# Reading an antibody interface, one substitution at a time

Our target was a carrier domain-containing protein from Micromonosporaceae: MSIEVSHVLQVVLDAWERTLGIEGIHRDDNFFELGGDSITAIRMVPLISDATGADLGPMAVFDYPTPQGMAEGVVSLLESE

Our starting binder was an antibody Fv: VH: QVQLQQSGPELVRPGASVKMSCKASGYTFTSFTMHWVKQRPGQALEWIGMIQPNIDKETLNQKFRGKATLNVDKSSNTAYMQLSSLTSEDSAVYYCARIDQYHAYWGQGTTLTVSS VL: DIQMTQSPASLSASVGETVTITCRASENIDKYLTWYQQKQGKSPQLLVYNANKLAEGVPSRFSGSGSGTQFSLKINSLQPEDFGGYFCQHSYLVPLTFGGGTKLEVK

A model of the two together, with the target as the first chain:
Amino acid sequence: MSIEVSHVLQVVLDAWERTLGIEGIHRDDNFFELGGDSITAIRMVPLISDATGADLGPMAVFDYPTPQGMAEGVVSLLESE
Amino acid sequence: QVQLQQSGPELVRPGASVKMSCKASGYTFTSFTMHWVKQRPGQALEWIGMIQPNIDKETLNQKFRGKATLNVDKSSNTAYMQLSSLTSEDSAVYYCARIDQYHAYWGQGTTLTVSS
Amino acid sequence: DIQMTQSPASLSASVGETVTITCRASENIDKYLTWYQQKQGKSPQLLVYNANKLAEGVPSRFSGSGSGTQFSLKINSLQPEDFGGYFCQHSYLVPLTFGGGTKLEVK
């Protein structure tokens, strides 16, 4: 099954906006520059995992600090499983 | 194909500084964190730190604060590490790596020899 | 910092044997343990991620197991190309830390 990065990107953007309480996040924005921290990262990872089925770990936001990078990481995981 | 091409070997004197590079290709450079790792024979590999390229933000292992400085040049997709106040303990192979939960891509390594 | 204790430091075995290498974490790292192979003079190559998931292209004779603080890499029916270095790494939090490595040599 082919998974579209653009679809996952929208899921990621929605999760980031809900977690950070802001709107208009762009694909290249940095989570920590937007005011995220380790607590908000912990809250956000389950939202993305639940919505996509990807099993993301605690380092996910450090691994992929932008919505585009996180979407690519999620797709890569789902395609490798 | 993700590739990380590191700069060539360095031979330097104690007390000097050195700057080595890691050029990335095959992926969106600013979307993924870059790591730096030190390898000496007979010792465990040491994580030096990481850099978030889109905002040029480093996070260093406490052991390397004051020793290492990490930067990027987004226009050339290149990460840099500078090591200062070199001693023989800094002689090692240094790797850049894109490491995440599912993948690890390592550069070929840069050998640094600190010699009087 | 989370300390990774790897054993054995060196291991001699013959082609066709089965070997096991272990890593112990000083704190719970859940399943976030990675195994690498490193040949002399080469960059590390990913073998196992998330404790028990084989990386793409890795032969099924490799297997990882464990969770929490105790982890193992097992190599069934050793092949000539399996001799070399092996080490673990956790990806639970910063700083990332590595096991001391195991040199697997032909007997």

Let's begin with the site. At its centre lay the target's Phe62, Asp63, Tyr64, Pro65 and Thr66. Around them were a polar patch near Asn30, a loop from Asp55 to Met59, and a helical face running from Gln68 to Ser80. The heavy chain covered the centre and the polar patch, while the light chain met the loop.

H: and L: mark the antibody's heavy and light chains, each numbered sequentially, and residues without a prefix belong to the target. All the structures were computed, so take every effect on binding as a prediction rather than a measurement. Each mutant was compared with the parent sequence, meaning the best design up to that point.

## 1. H:T28Y

Tyrosine at this CDR-H1 position was predicted to be tolerated. H:Thr28 had only grazed Glu72, whereas the larger ring rested against Gln68. The added contact brought no clear benefit, so the starting design remained the parent sequence.

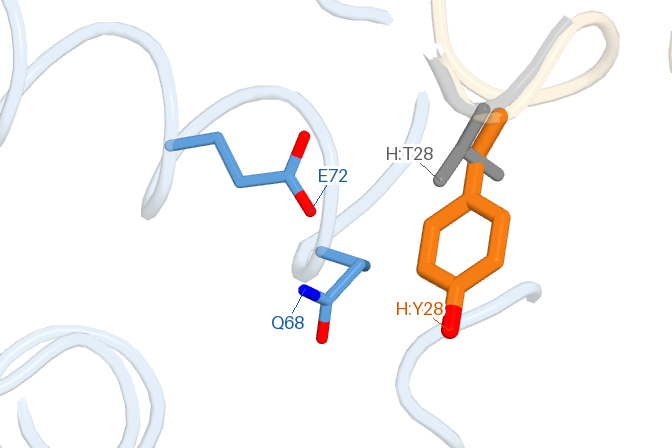
H:T28Y is shown with the old side chain in gray, the new one in orange, and target residues Gln68 and Glu72 in blue. Each close-up shows one of several predicted models, with close polar atoms joined by dashes; the discussion ignores those that don't recur across predictions.

## 2. H:T33A

This substitution was predicted to be damaging. In CDR-H1, H:Thr33 had hydrogen-bonded to the backbone of Phe62 and shared a backbone-to-backbone bond with Asp63. Alanine kept only the latter. The missing hydroxyl was the likely cost, and threonine stayed.

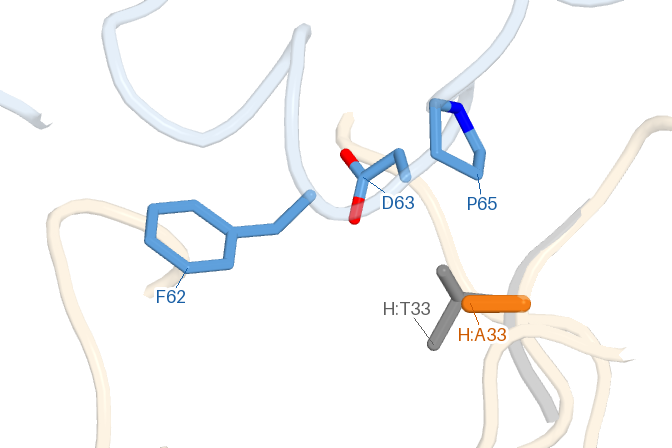
H:T33A appears beside target residues Phe62, Asp63 and Pro65.

## 3. H:S31N

Asparagine here, still in CDR-H1, was predicted to be advantageous. H:Ser31 had skimmed the surface between Asp63 and Glu72 without a firm contact. H:Asn31 hydrogen-bonded to Thr66 and lay against Gln68 and Gly69, and its neighbour H:Phe32 also settled onto Gly69.

The longer amide side chain apparently reached a polar partner that serine could not engage. This mutant became the parent sequence.

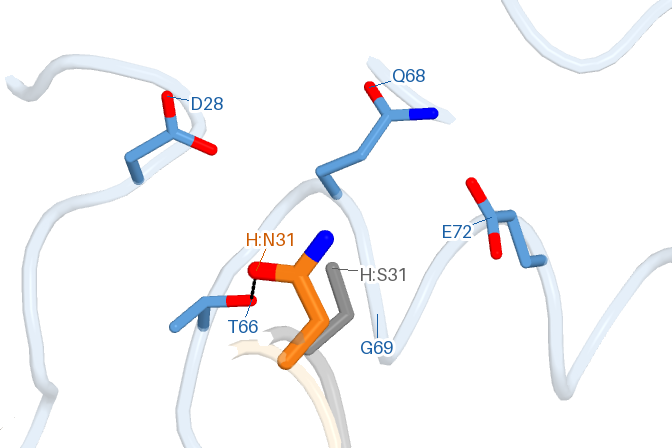
H:S31N is drawn with target residues including Thr66, Gln68 and Gly69.

## 4. L:L93S

In CDR-L3, trading leucine for serine was predicted to be advantageous. Both residues merely brushed Met59, so the contacts did not explain the gain. A small polar group may have suited a position where leucine buried little against the target. The substitution was carried forward.

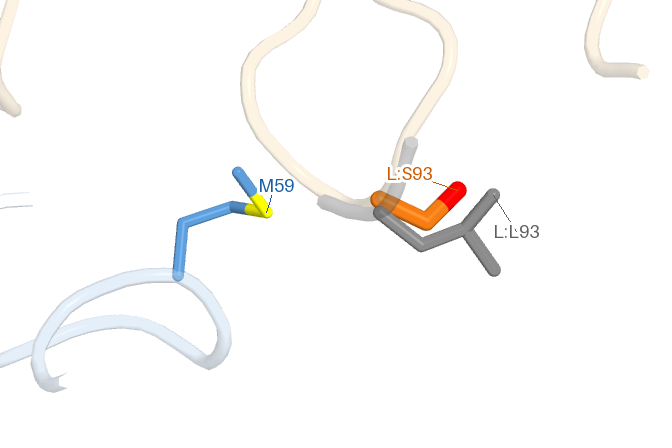
L:L93S is shown near the target's Met59.

## 5. H:F32Y

Adding a hydroxyl to this CDR-H1 ring was predicted to be tolerated. H:Phe32 had nestled against Tyr64, Gly69 and Glu72. Tyrosine kept the Tyr64 contact but exchanged the other packing for a hydrogen bond to Glu72. It seemed an even trade, and phenylalanine was retained.

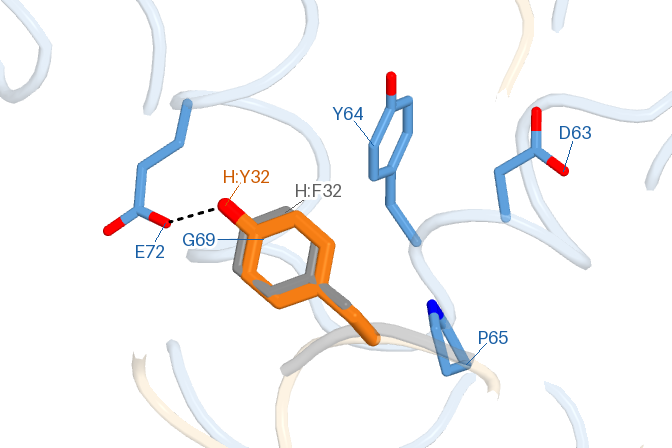
Target residues around H:F32Y include Tyr64, Gly69 and Glu72.

## 6. H:Y102I

This CDR-H3 substitution was predicted to be advantageous. In the parent sequence, H:Tyr102 had hydrogen-bonded to the Gly73 backbone and leaned on Leu77. Isoleucine gave up that bond and fitted against both Ser76 and Leu77.

A compact, branched hydrocarbon probably matched this part of the helix well enough to outweigh the lost bond. H:Ile102 joined the parent sequence.

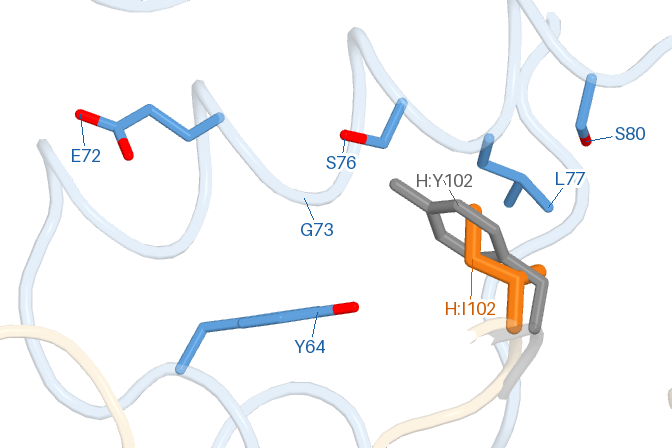
H:Y102I appears with target residues including Gly73, Ser76 and Leu77.

## 7. H:N31S

Returning to serine was predicted to be damaging. The hydrogen bond to Thr66 disappeared, and the packing against Gln68 and Gly69 faded to glancing contact. Asparagine's reach thus still seemed to matter after the changes elsewhere, and it stayed.

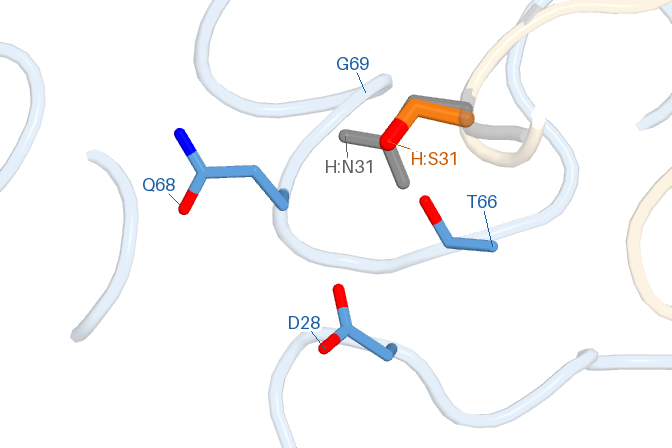
H:N31S is shown with target residues Asp28, Thr66, Gln68 and Gly69.

## 8. H:N31G

Glycine at the same position was predicted to be damaging too. With no side chain, it lost asparagine's bond to Thr66 and its fit against Gln68 and Gly69, leaving only faint contacts. Any extra backbone freedom apparently failed to compensate, and the mutant was dropped.

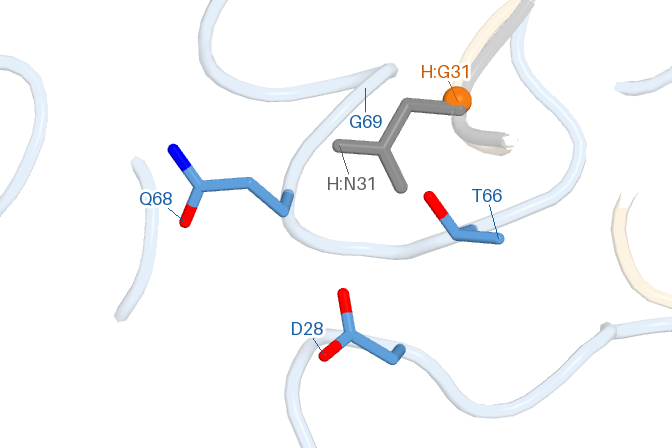
Target residues Asp28, Thr66, Gln68 and Gly69 are drawn around H:N31G.

## 9. H:N54S

In CDR-H2, serine was predicted to be tolerated. H:Asn54 had both hydrogen-bonded to Asn30 and pressed against it, and serine preserved just the bond. That suggested the packing was dispensable. With nothing gained, the parent sequence stood.

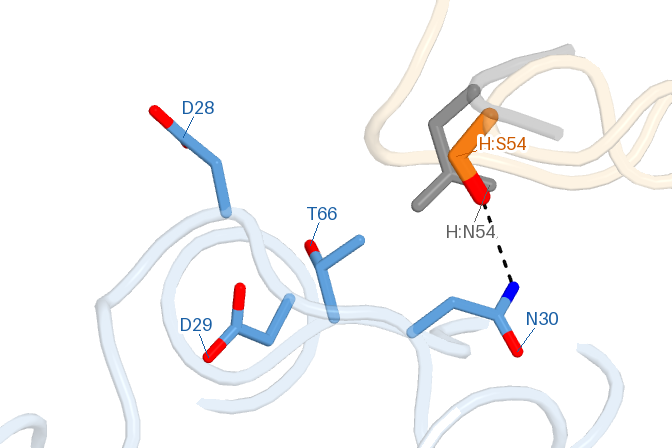
H:N54S is shown alongside target residues Asp28, Asp29, Asn30 and Thr66.

## 10. L:Y32F

Removing this CDR-L1 hydroxyl was predicted to be neutral. L:Tyr32 had lain across Gly57 and Pro58, and phenylalanine did the same while also reaching Leu56. Flat rings often pack well against glycine and proline, so the ring was probably the useful part. Tyrosine remained.

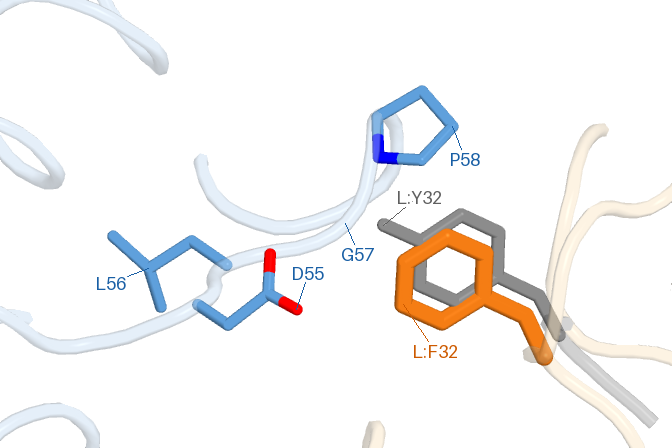
L:Y32F appears with target residues Asp55, Leu56, Gly57 and Pro58.

## 11. H:D100Y

Replacing a small acid with a large aromatic in CDR-H3 was predicted to be tolerated. H:Asp100 had sat against Asp63 and Tyr64, hydrogen-bonding to the latter. Tyrosine bonded instead to the backbones of Gly57 and Ala60, and extended the packing to those residues and Met59.

The neighbours adjusted as well. H:His35 gained a hydrogen bond to Asp63, and H:His103 bonded to and rested on Tyr64, while H:Gln101 lost its bond to the Gly57 backbone. Notice that this busier interface gave no net predicted gain, perhaps because fitting the ring carried its own cost. Aspartate was kept.

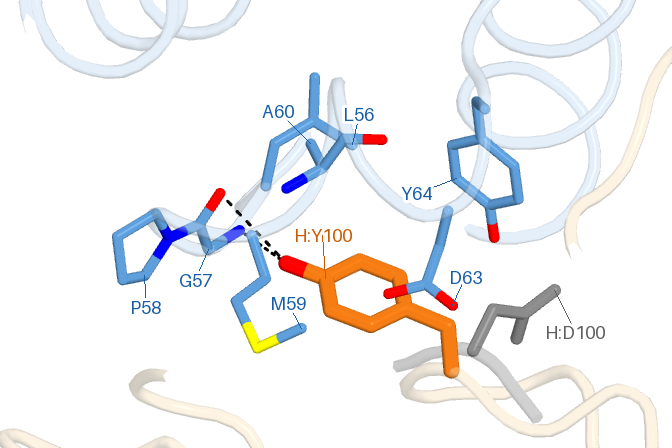
H:D100Y is drawn with target residues including Gly57, Met59, Ala60, Asp63 and Tyr64.

## 12. L:S93D

A negative charge at this CDR-L3 position was predicted to be tolerated. Aspartate, like serine, scarcely met Met59. That fitted the idea of a peripheral position better suited to small polar residues than to leucine. Serine stayed in the parent sequence.

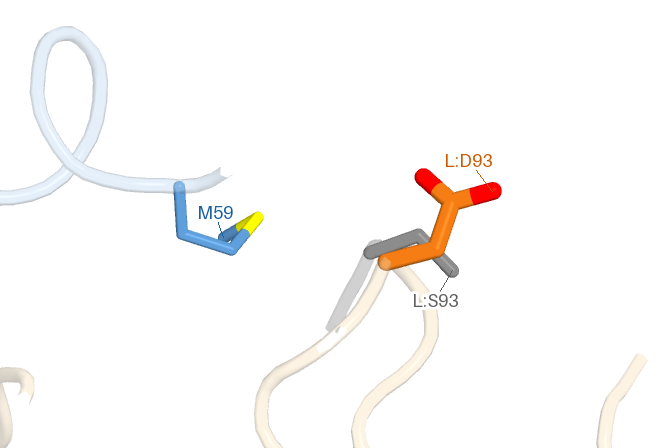
The target's Met59 is shown beside L:S93D.

## 13. L:Y92F

Next door, phenylalanine was predicted to make little difference. It rested on Pro58 just as L:Tyr92 had, suggesting that this contact also needed no hydroxyl. The substitution was not carried forward.

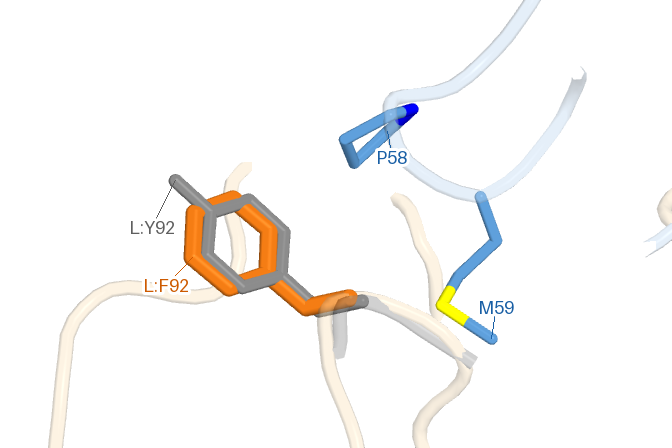
L:Y92F appears next to target residues Pro58 and Met59.

## 14. H:H103P

Proline in CDR-H3 was predicted to be tolerated. Both it and the parent's histidine only grazed Ser76, and the differences lay elsewhere. H:His35 gained a hydrogen bond to Asp63, L:Asn50 gained one to the Asp55 backbone, and L:Tyr49 came to rest on Leu77.

Against that, H:Asp100 lost its bond to Tyr64 and H:Ile102 its packing with Ser76. These shifts may have cancelled out, and histidine remained.

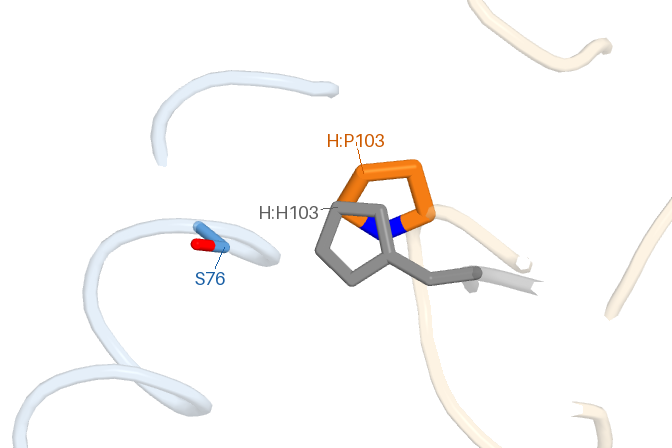
H:H103P is shown near the target's Ser76.

## 15. L:L96Y

This CDR-L3 substitution was predicted to be damaging. L:Leu96 had hardly reached Met59, whereas tyrosine packed against it and hydrogen-bonded to Asp63. Those added contacts did not explain the loss. The ring may have crowded the region where the two antibody chains meet, and leucine was retained.

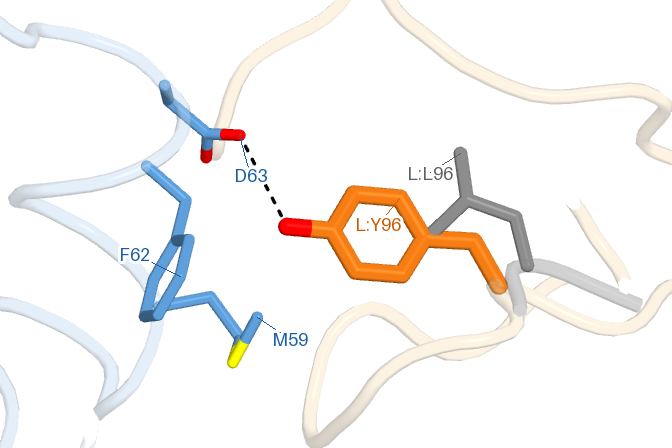
L:L96Y is drawn with target residues Met59, Phe62 and Asp63.

## 16. H:I55E

Glutamate in CDR-H2 was predicted to be damaging. It touched Asn30 and Glu33, as isoleucine had, but now one acid lay beside another, making charge repulsion a plausible cause. The backbone bond between H:Thr33 and Asp63 also vanished. The parent sequence kept isoleucine.

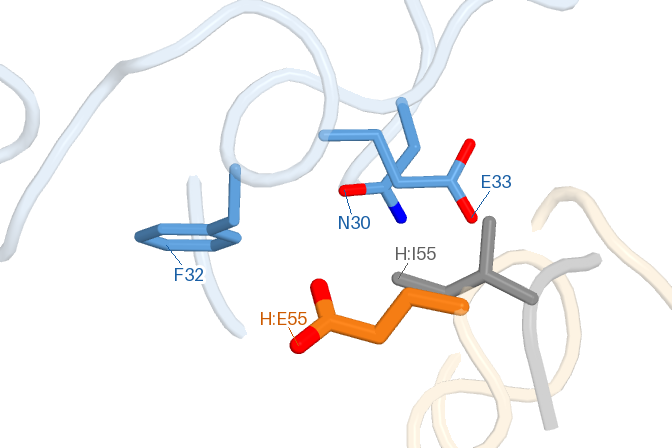
H:I55E appears beside target residues Asn30, Phe32 and Glu33.

## 17. H:N31T

Threonine here was predicted to be severely damaging. It gave up asparagine's Thr66 bond and close fit with Gln68 and Gly69, making only marginal contacts. The effects also spread: H:Thr33 lost its backbone bond to Asp63, and H:Asn54 its packing against Asn30.

Threonine branches close to the backbone, which may have shifted how CDR-H1 sat and made it costlier than serine or glycine. Asparagine stayed.

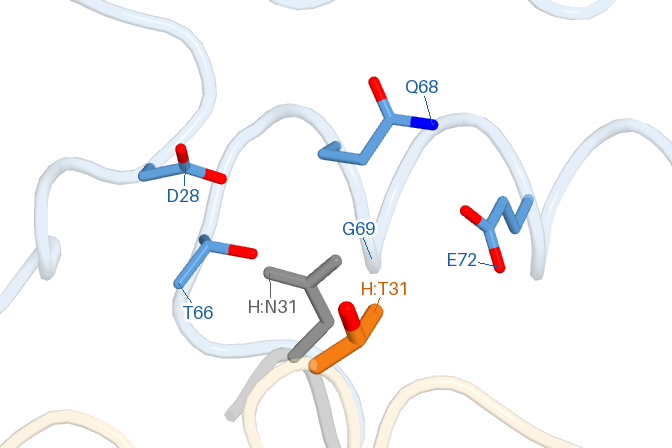
H:N31T is shown with target residues including Thr66, Gln68 and Gly69.

## 18. L:Y32P

Proline in CDR-L1 was predicted to be damaging. Where tyrosine had covered Gly57 and Pro58, proline made no lasting contact with the target. Since phenylalanine had been tolerated, losing the aromatic face was a likely cause, though proline may also have distorted the loop. The mutant was set aside.

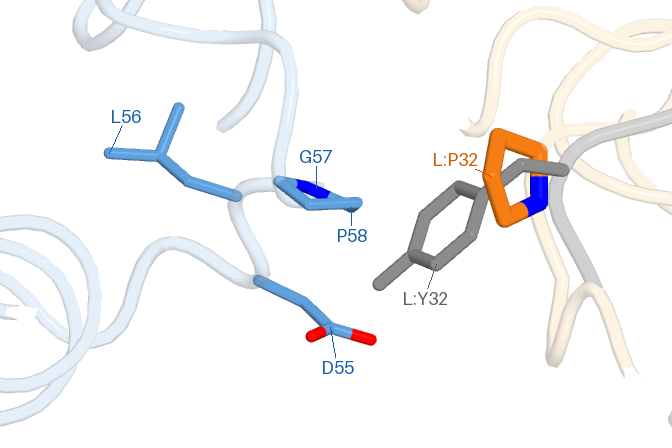
Target residues Asp55, Leu56, Gly57 and Pro58 are drawn with L:Y32P.

## The resulting design and its lessons

The best design carried H:S31N/H:Y102I/L:L93S: VH: QVQLQQSGPELVRPGASVKMSCKASGYTFTNFTMHWVKQRPGQALEWIGMIQPNIDKETLNQKFRGKATLNVDKSSNTAYMQLSSLTSEDSAVYYCARIDQIHAYWGQGTTLTVSS VL: DIQMTQSPASLSASVGETVTITCRASENIDKYLTWYQQKQGKSPQLLVYNANKLAEGVPSRFSGSGSGTQFSLKINSLQPEDFGGYFCQHSYSVPLTFGGGTKLEVK

It was predicted to be a large improvement on the starting antibody, and its interface was modelled with confidence.

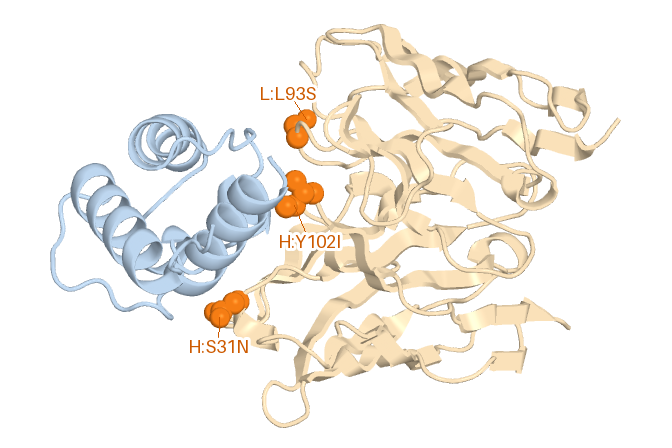
The whole final complex is shown with the target in pale blue, the binder in pale orange, and side chains that differ from the start as orange spheres.

So what did this target want from a binder? At the centre, the predictions favored well-placed polar side chains: the amide of H:Asn31 at Thr66, and the hydroxyl of H:Thr33 at the Phe62 backbone. On the helix they favored the compact, hydrophobic H:Ile102 against Ser76 and Leu77. Either tyrosine or phenylalanine served at H:32, L:32 and L:92, facing Tyr64 or Pro58, while peripheral L:93 did best with a small polar residue.

H:54 and H:100 each accepted an alternative that still made hydrogen bonds. The modelled interface also drew on H:Met50, H:Gln52, H:Gln101, L:Tyr49, L:Val94 and a salt bridge from L:Lys31 to Asp55, although none of these was varied.

The predictions argued against serine, glycine and especially threonine at H:31, alanine at H:33, an acid facing Glu33 at H:55, proline at L:32, and a bulky tyrosine at L:96. Overall, they favored matching each side chain's reach, shape and charge to its patch of the target over simply adding contacts.